A Fido domain-containing protein and a small binder: guessing one substitution at a time

The target is a Fido domain-containing protein from Armatimonadota, and the binder is a designed miniprotein of 90 residues. Every structure and every outcome here is computed; nothing has been measured, and whether any of these designs really binds is unknown.

Target sequence: MSAMMHYLTVQDVLWVNLTVTKRVNHFNEARLEEATFYQCAYGDSTGLVPQAGRFMSGFLRMHPIASGNEATAFVSGIAFLRMNGKNIKLSDSDAAQWLAEISAKRKTGRESIEAIVEDFDAGHEPDLRAIVGGVLADFPQTIEHLVSEADSQSVGA

Starting design: MSDDDVNSILLEGASEEALDALLSIQMTYGDVLFDLLAERSASGEPRVELDDSDPDDPTLSFIFETDDGEDVLEISASELEEAARERRRR

Structure prediction before any mutation:
């Protein structure tokens, strides 16, 4: 049982959102705080993977930011795992569908992560912005897709 | 949030200094900036530039593309602080 986890701040989540959307987006303060708190231990969601799963599922449900909520939940959830020595074994080509199953509530975030979790060398003093950069580099097409699909300005057919 | 209001600010062309300033503003003032843009009847998705020609009172320039060219809305650091004080009084 890990007694010392590295948690994301609201500022960290906003940094992720800024980097994935290339925008500063309006947000609901109370919803964003609640969505960010889903990473914390609560009830049966105790331990890194259950907490990351609750975070992804909860953030997707709360939808606290004007744009990029799916990409933000995805990148922040993986960054939270990597900050704490875990990763998911997931290709850029599979990731959008993987997240869609969680968003549609066909799978929980916990079970989705448990199925593909692996060890990750975060180093001695993990740096959130460096880790976020690594996630962006690993999932460039997924992030572009998630931002494009979520835009309220989608072009009709 | 309103479909007619400014809900996003484009970072295309924004310097790294402008990005850090905007993130700092979000953390310091919450959504005061978006309230100011709404109060001035701004709409759409502007891009932003930092104008630090006055280092004592730097200014964010929000640039809106229109049919007739570019409209610019400026919000200074002192305007943000004044708006934050007004919001705390509510």
């Amino acid at each position: 049982m890990s007694a010392m986890m590295h948690y994301l701040t609201v500022q960290d989540v906003l940094w992720v959102n800024l980097t994935v959307t290339k925008r500063v987006n309006h947000f609901n303060e109370a919803r964003l705080e609640e969505a960010t708190f889903y990473q914390c231990a609560y009830g049966d969601s105790t331990g890194l993977v259950p907490q990351a799963g609750r975070f992804m599922s909860g953030f997707l449900r709360m939808h606290p930011i004007a744009s990029g909520n799916e990409a933000t939940a995805f990148v922040s959830g993986i960054a939270f795992l990597r900050m704490n020595g875990k990763n998911i074994k997931l290709s850029d080509s599979d990731a959008a569908q993987w997240l869609a199953e969680i968003s549609a509530k066909r799978k929980t975030g916990r079970e989705s992560i448990e199925a593909i979790v692996e060890d990750f060398d975060a180093g001695h003093e993990p740096d959130l912005r460096a880790i976020v950069g690594g996630v962006l580099a690993d999932f460039p097409q997924t992030i572009e897709h998630l931002v494009s699909e979520a835009d309220s300005q989608s072009v009709g057919a | 949030m309103s479909d007619d209001d400014v809900n996003s600010i484009l970072l295309e062309g924004a310097s790294e200094e402008a990005l850090d300033a905007l993130l700092s503003i979000q953390m310091t003032y919450g959504d005061v900036l978006f309230d100011l843009l709404a109060e001035r009847s701004a709409s759409g998705e502007p891009r932003v530039e930092l104008d630090d020609s006055d280092p004592d009172d730097p200014t964010l320039s929000f640039i809106f593309e229109t049919d007739d060219g570019e409209d610019v809305l400026e919000i200074s650091a002192s305007e943000l602080e004044e708006a934050a004080r007004e919001r705390r009084r509510r």

The starting design sits on the target in two pieces. Near its beginning, binder residues 7 to 11 run alongside the target strand R23, V24 and N25. Backbone hydrogen bonds link binder N7 to target H26, I9 to V24, and L11 to K22. Between them, S8 hydrogen-bonds to N25, and L10 rests on R23. The second piece is the binder's first helix. Its L23 and M27 lie against the target helix residues Q11, L14 and W15, Q26 bonds to the backbone of N25, and F34 covers V24, N25 and H26. From a loop further along, E45 forms a salt bridge, a pairing of opposite charges, with R23.

Each candidate below changes the parent sequence, meaning the best design so far. A candidate replaces the parent only if it is predicted to bind better. Try to guess each answer before reading it.

What happens with L to R at position 10, in the strand, together with M to F at position 27, in the helix?

Prediction: the candidate outperforms the starting design in silico and becomes the parent sequence. F27 keeps M27's contacts with the target's Q11 and L14 and adds V10. R10 only grazes K22 and R23, where L10 had rested firmly on R23. The broad aromatic ring may suit this largely nonpolar patch, but the two substitutions are not tested apart.

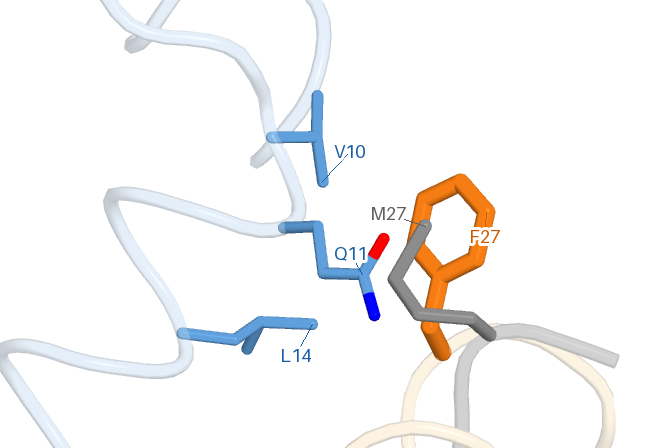
M to F at position 27, with the old side chain in gray, the new one in orange and the target's V10, Q11 and L14 in blue. Dashes in these pictures mark polar contacts in a single prediction; the text follows the consensus of the predictions, so the two can differ.

Now take three substitutions: N to H at position 7, F to Q at position 27, and D to V at position 31, toward the end of the helix. Better or worse?

Prediction: neither, as binding is expected to stay about the same, and the parent sequence stands. H7 keeps the backbone bond to H26 but loses a second hydrogen bond to it. Q27 touches only Q11. V31 gives up D31's hydrogen bond to H26 and packs against H26, F27 and E29. Elsewhere, D20 loses a salt bridge with R129 while R87 gains one with E29. Removing D31's negative charge from beside the target's E29 may offset some of the losses.

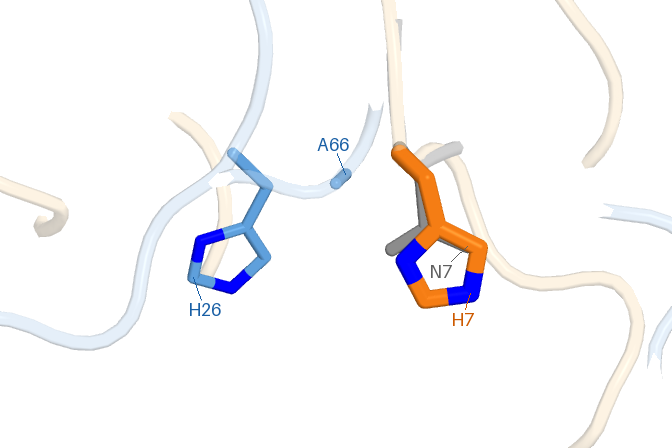
N to H at position 7, near the target's H26 and A66.

Can the helix take L to M at position 23 while the loop takes E to D at position 45?

Prediction: this pair is predicted to weaken binding, so the parent is kept. M23 still meets Q11 and W15, but it trades L14 for L18. D45 merely brushes R23, and the salt bridge is gone. Aspartate carries the same charge as glutamate on a shorter side chain, so reach may be the problem, though M23 could contribute too.

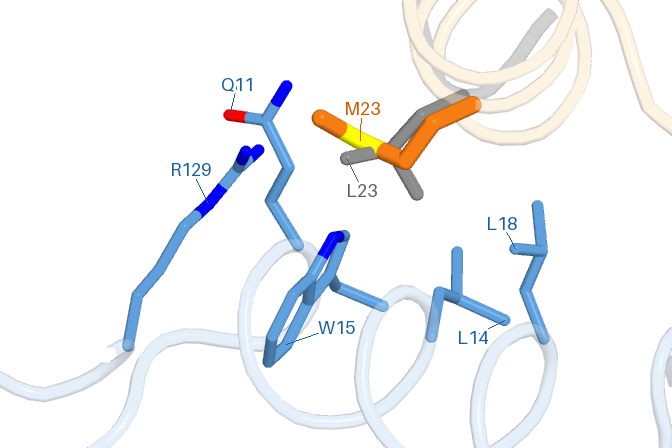
L to M at position 23, with the target's Q11, L14, W15 and L18.

What if E to D at position 45 returns alongside S to D at position 8, in the strand, and G to L at position 30, in the helix?

Prediction: the candidate underperforms the parent by a wide margin in silico. The model settles on no trustworthy arrangement, so there are no new contacts to read. In the parent, S8 hydrogen-bonds to N25 and leans on R23, G30 grazes H26 and F27, and E45 pairs with R23. An acid near R23 might have seemed attractive, so charge alone does not explain the result, and the three changes cannot be separated.

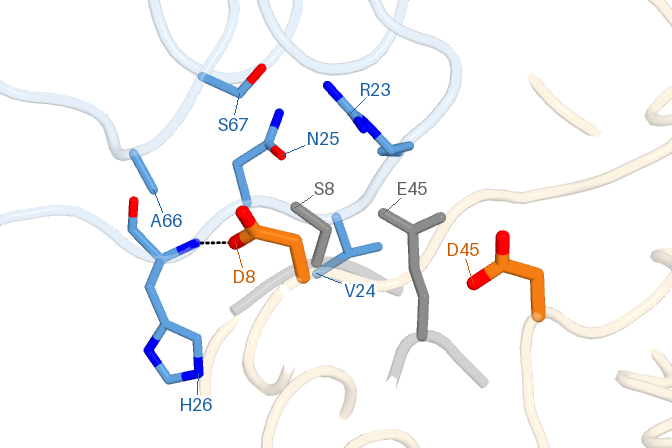
S to D at position 8 and E to D at position 45, near the target's R23, V24 and N25.

Consider I to F at position 9, in the strand, with L to I at position 23 and Q to K at position 26, both in the helix. Does the interface tolerate all three?

Prediction: binding is predicted to weaken greatly, and again no reliable complex emerges. The parent's I9 packs on V24 and shares a backbone bond with it, L23 lies on Q11, L14 and W15, and Q26 touches L14, V24 and F27 while bonding to the backbone of N25. Lysine would bring a charge among mostly nonpolar neighbors, which may hurt, but no single change can be blamed.

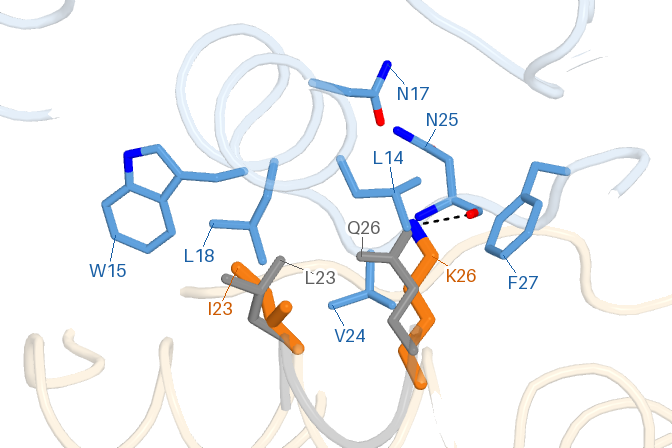
L to I at position 23 and Q to K at position 26, near the target's L14, W15, V24, N25 and F27.

A single substitution is easier to interpret. What does F to S at position 34, late in the helix, do?

Prediction: it is predicted to weaken binding severely, and the modelled complex loses its definition. F34 covers the target's N25 and H26 in the parent. Serine is small and polar, so it probably cannot replace that aromatic surface. With nothing else altered, the predicted loss belongs to this position.

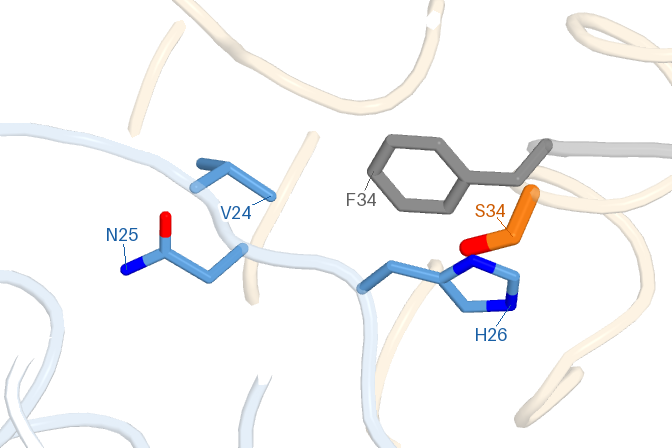
F to S at position 34, the variant laid onto the earlier design's pose, near the target's V24, N25 and H26.

How do D to L at position 20 and S to Q at position 24, both in the helix, fare together?

Prediction: the candidate underperforms in silico, and the parent sequence is unchanged. D20 makes a salt bridge with the target's R129, while L20 finds no lasting contact. At position 24, serine and glutamine alike only skim Q11. The lost charge pairing is therefore the likelier cause, although the pair was tested as one.

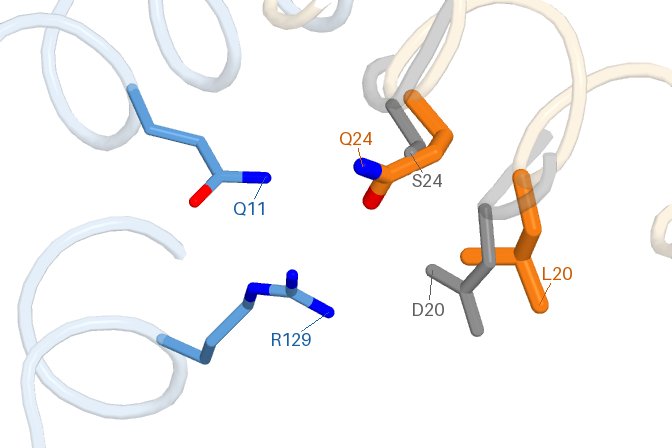
D to L at position 20 and S to Q at position 24, with the target's Q11 and R129.

Next come R to H at position 10, L to P at position 11, just after the strand, and S to E at position 24. Which way does this go?

Prediction: far downward, with binding expected to be much weaker. H10 actually gains, packing on R23 and hydrogen-bonding to it. P11, however, loses the backbone bond to K22, and its packing on L18, K22 and R23 thins to light touches. E24 has no steady contact, and N7 loses a hydrogen bond to H26. Proline lacks the backbone hydrogen that other residues can offer for such bonds, which may make it a poor fit here.

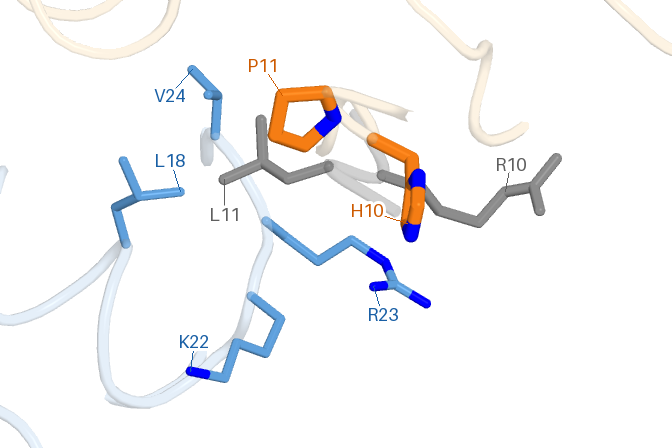
R to H at position 10 and L to P at position 11, near the target's L18, K22, R23 and V24.

Would trimming I to V at position 9, in the strand, matter at all?

Prediction: yes, it is predicted to strengthen binding, and V9 joins the parent sequence. Both residues pack on V24 and share a backbone bond with it, so the listed contacts do not explain the gain. Valine is slightly smaller, and perhaps that fits better. As the only change, it earns the predicted credit.

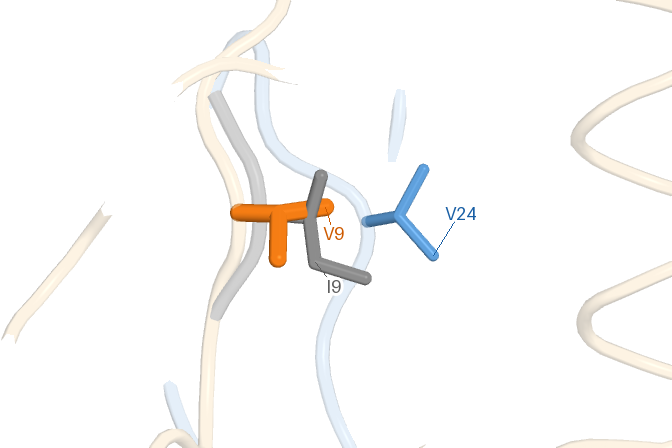
I to V at position 9, against the target's V24.

What about Q to F at position 26, in the helix, with E to S at position 45, in the loop?

Prediction: the candidate falls far behind the parent in silico. F26 keeps V24 but gives up L14, F27 and the hydrogen bond to the backbone of N25. S45 just reaches R23, without a salt bridge. Farther off, L11 loses its backbone bond to K22, and L19 loses W15. Phenylalanine's side chain cannot make glutamine's hydrogen bond, a plausible part of the cost, though S45 may share the blame.

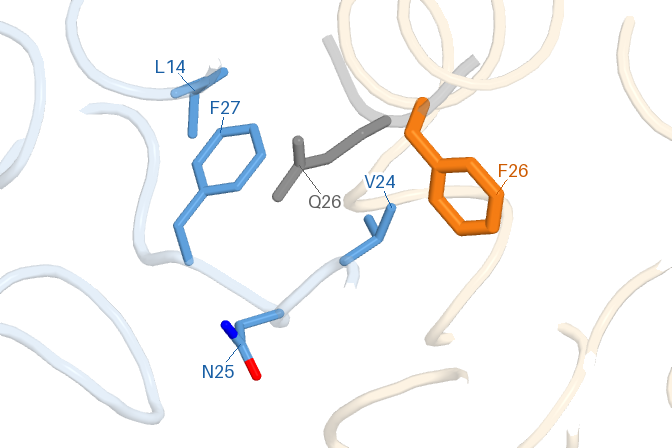
Q to F at position 26, near the target's L14, V24, N25 and F27.

Suppose the parent takes L to K at position 11, D to Y at position 20 and L to E at position 23. Does polarity help?

Prediction: this trio is predicted to weaken binding drastically, with no dependable placement on the target. The parent's L11 packs on L18, K22, R23 and V24, D20 pairs with R129, and L23 lies on Q11, L14 and W15. Lysine at position 11 would put a positive charge beside K22 and R23, which may repel it, but the trial does not isolate that effect.

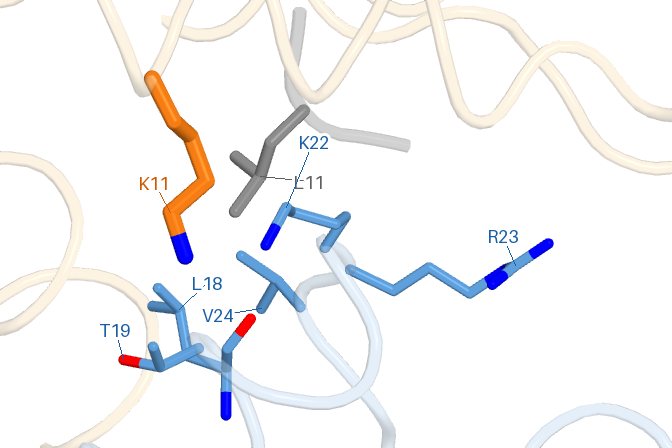
L to K at position 11, the variant laid onto the earlier design's pose, near the target's L18, K22, R23 and V24.

Can the strand accept S to G at position 8 and V to P at position 9?

Prediction: not according to the model, which expects far weaker binding. G8 forms a new backbone bond with V24, but S8's hydrogen bond to N25 disappears. P9 loses both the packing on V24 and the backbone bond to it, and only skims K22 and R23. N7 also lets go of H26. As at position 11, proline's missing backbone hydrogen may be costly, though glycine's share is unknown.

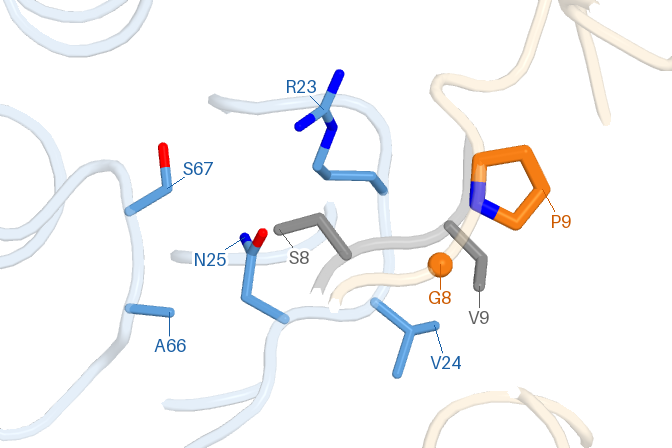
S to G at position 8 and V to P at position 9, near the target's R23, V24 and N25.

What does E to F at position 45, in the loop, do by itself?

Prediction: it greatly underperforms the parent in silico. F45 has no steady contact with the target, and the salt bridge with R23 is lost. N7 reaches A66, and both S8 and R10 engage R23, yet L11 comes away from L18 and R23. Phenylalanine has no charge to offer R23, but the disturbance around L11 may matter as much.

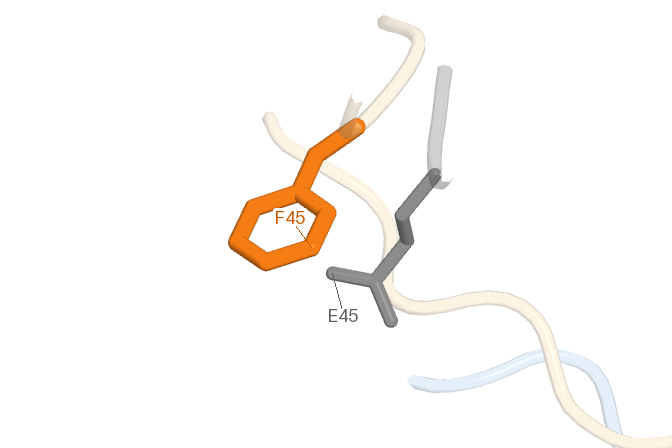
E to F at position 45, the old binder laid onto the new pose, with no target residue close enough to be drawn.

Now try E to D at position 16 and L to Y at position 22, both in the helix, with E to A at position 45.

Prediction: the candidate roughly matches the parent, which is retained. D16 loses E16's salt bridge with R129, and A45 grazes R23 without pairing. Y22 packs on V24, which L22 had barely reached, and F34 gains V24 as well. The larger tyrosine may compensate for the missing charge pairs. Losing the R23 salt bridge, then, need not be ruinous.

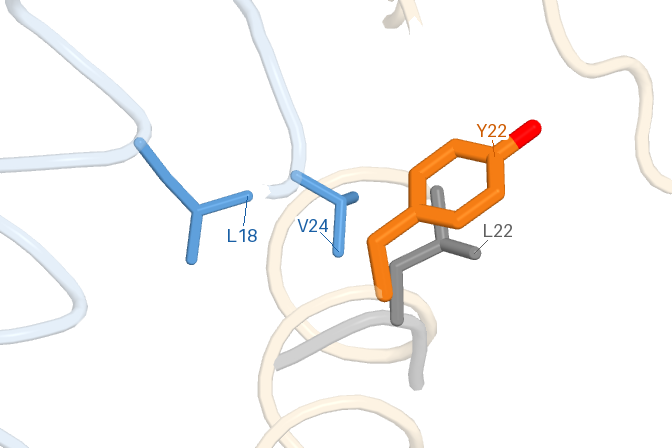
L to Y at position 22, near the target's L18 and V24.

Finally, what follows from S to F at position 8, L to I at position 11 and A to Q at position 18, in the helix?

Prediction: the candidate is predicted to strengthen binding and replaces the parent. F8 gives up the hydrogen bond to N25 but packs on both R23 and N25. I11 preserves all of L11's packing and its backbone bond to K22. Neither A18 nor Q18 has a steady contact. L22 gains V24, while E45 lets go of R23. The larger aromatic surface at position 8 may account for some of the gain, but the trio was not split.

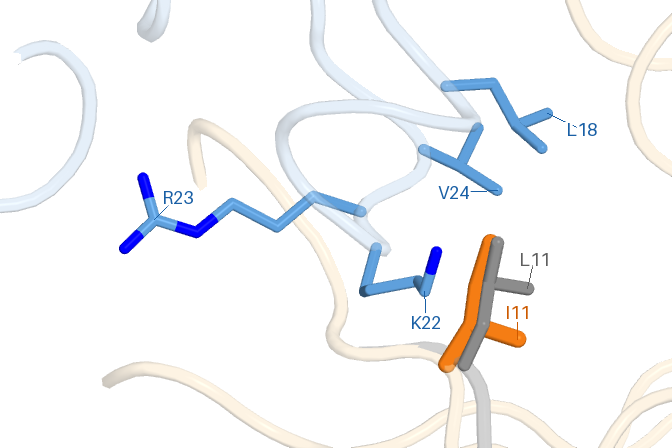
L to I at position 11, with the target's L18, K22, R23 and V24.

That last candidate is the best design overall, and it is predicted to bind far better than the starting design.

Final design: MSDDDVNFVRIEGASEEQLDALLSIQFTYGDVLFDLLAERSASGEPRVELDDSDPDDPTLSFIFETDDGEDVLEISASELEEAARERRRR

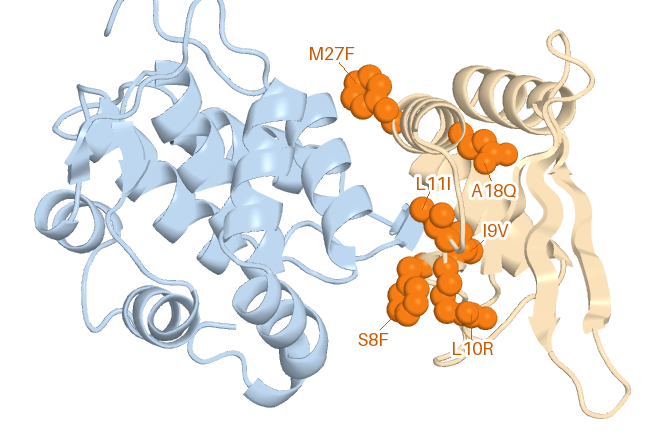
The whole final complex, with the target in pale blue, the binder in pale orange and the side chains that differ from the start as orange spheres.

What does this target seem to want from a binder? Along its strand, the predictions favor a binder segment that keeps its backbone bonds to K22, V24 and H26. Valine does best at position 9, isoleucine or leucine serves at position 11, and phenylalanine is promising at position 8. Proline at 9 or 11 and lysine at 11 appear only in candidates that fare much worse, so they are best avoided, though always with other changes alongside.

On the helix, F34 has the clearest support, since replacing it alone with serine is predicted to be very costly. Leucine at position 23 and glutamine at 26 are sensible to keep, because every candidate that alters them does worse, never in isolation. Phenylalanine at 27 looks favorable rather than essential. An acid at position 20, facing R129, also seems useful, although one candidate without that salt bridge holds level.

Position 45 calls for caution. Phenylalanine there is predicted to be harmful, yet the final design does without the E45 salt bridge. The predictions favor protecting the strand pairing and the nonpolar helix face before pursuing that charge pair.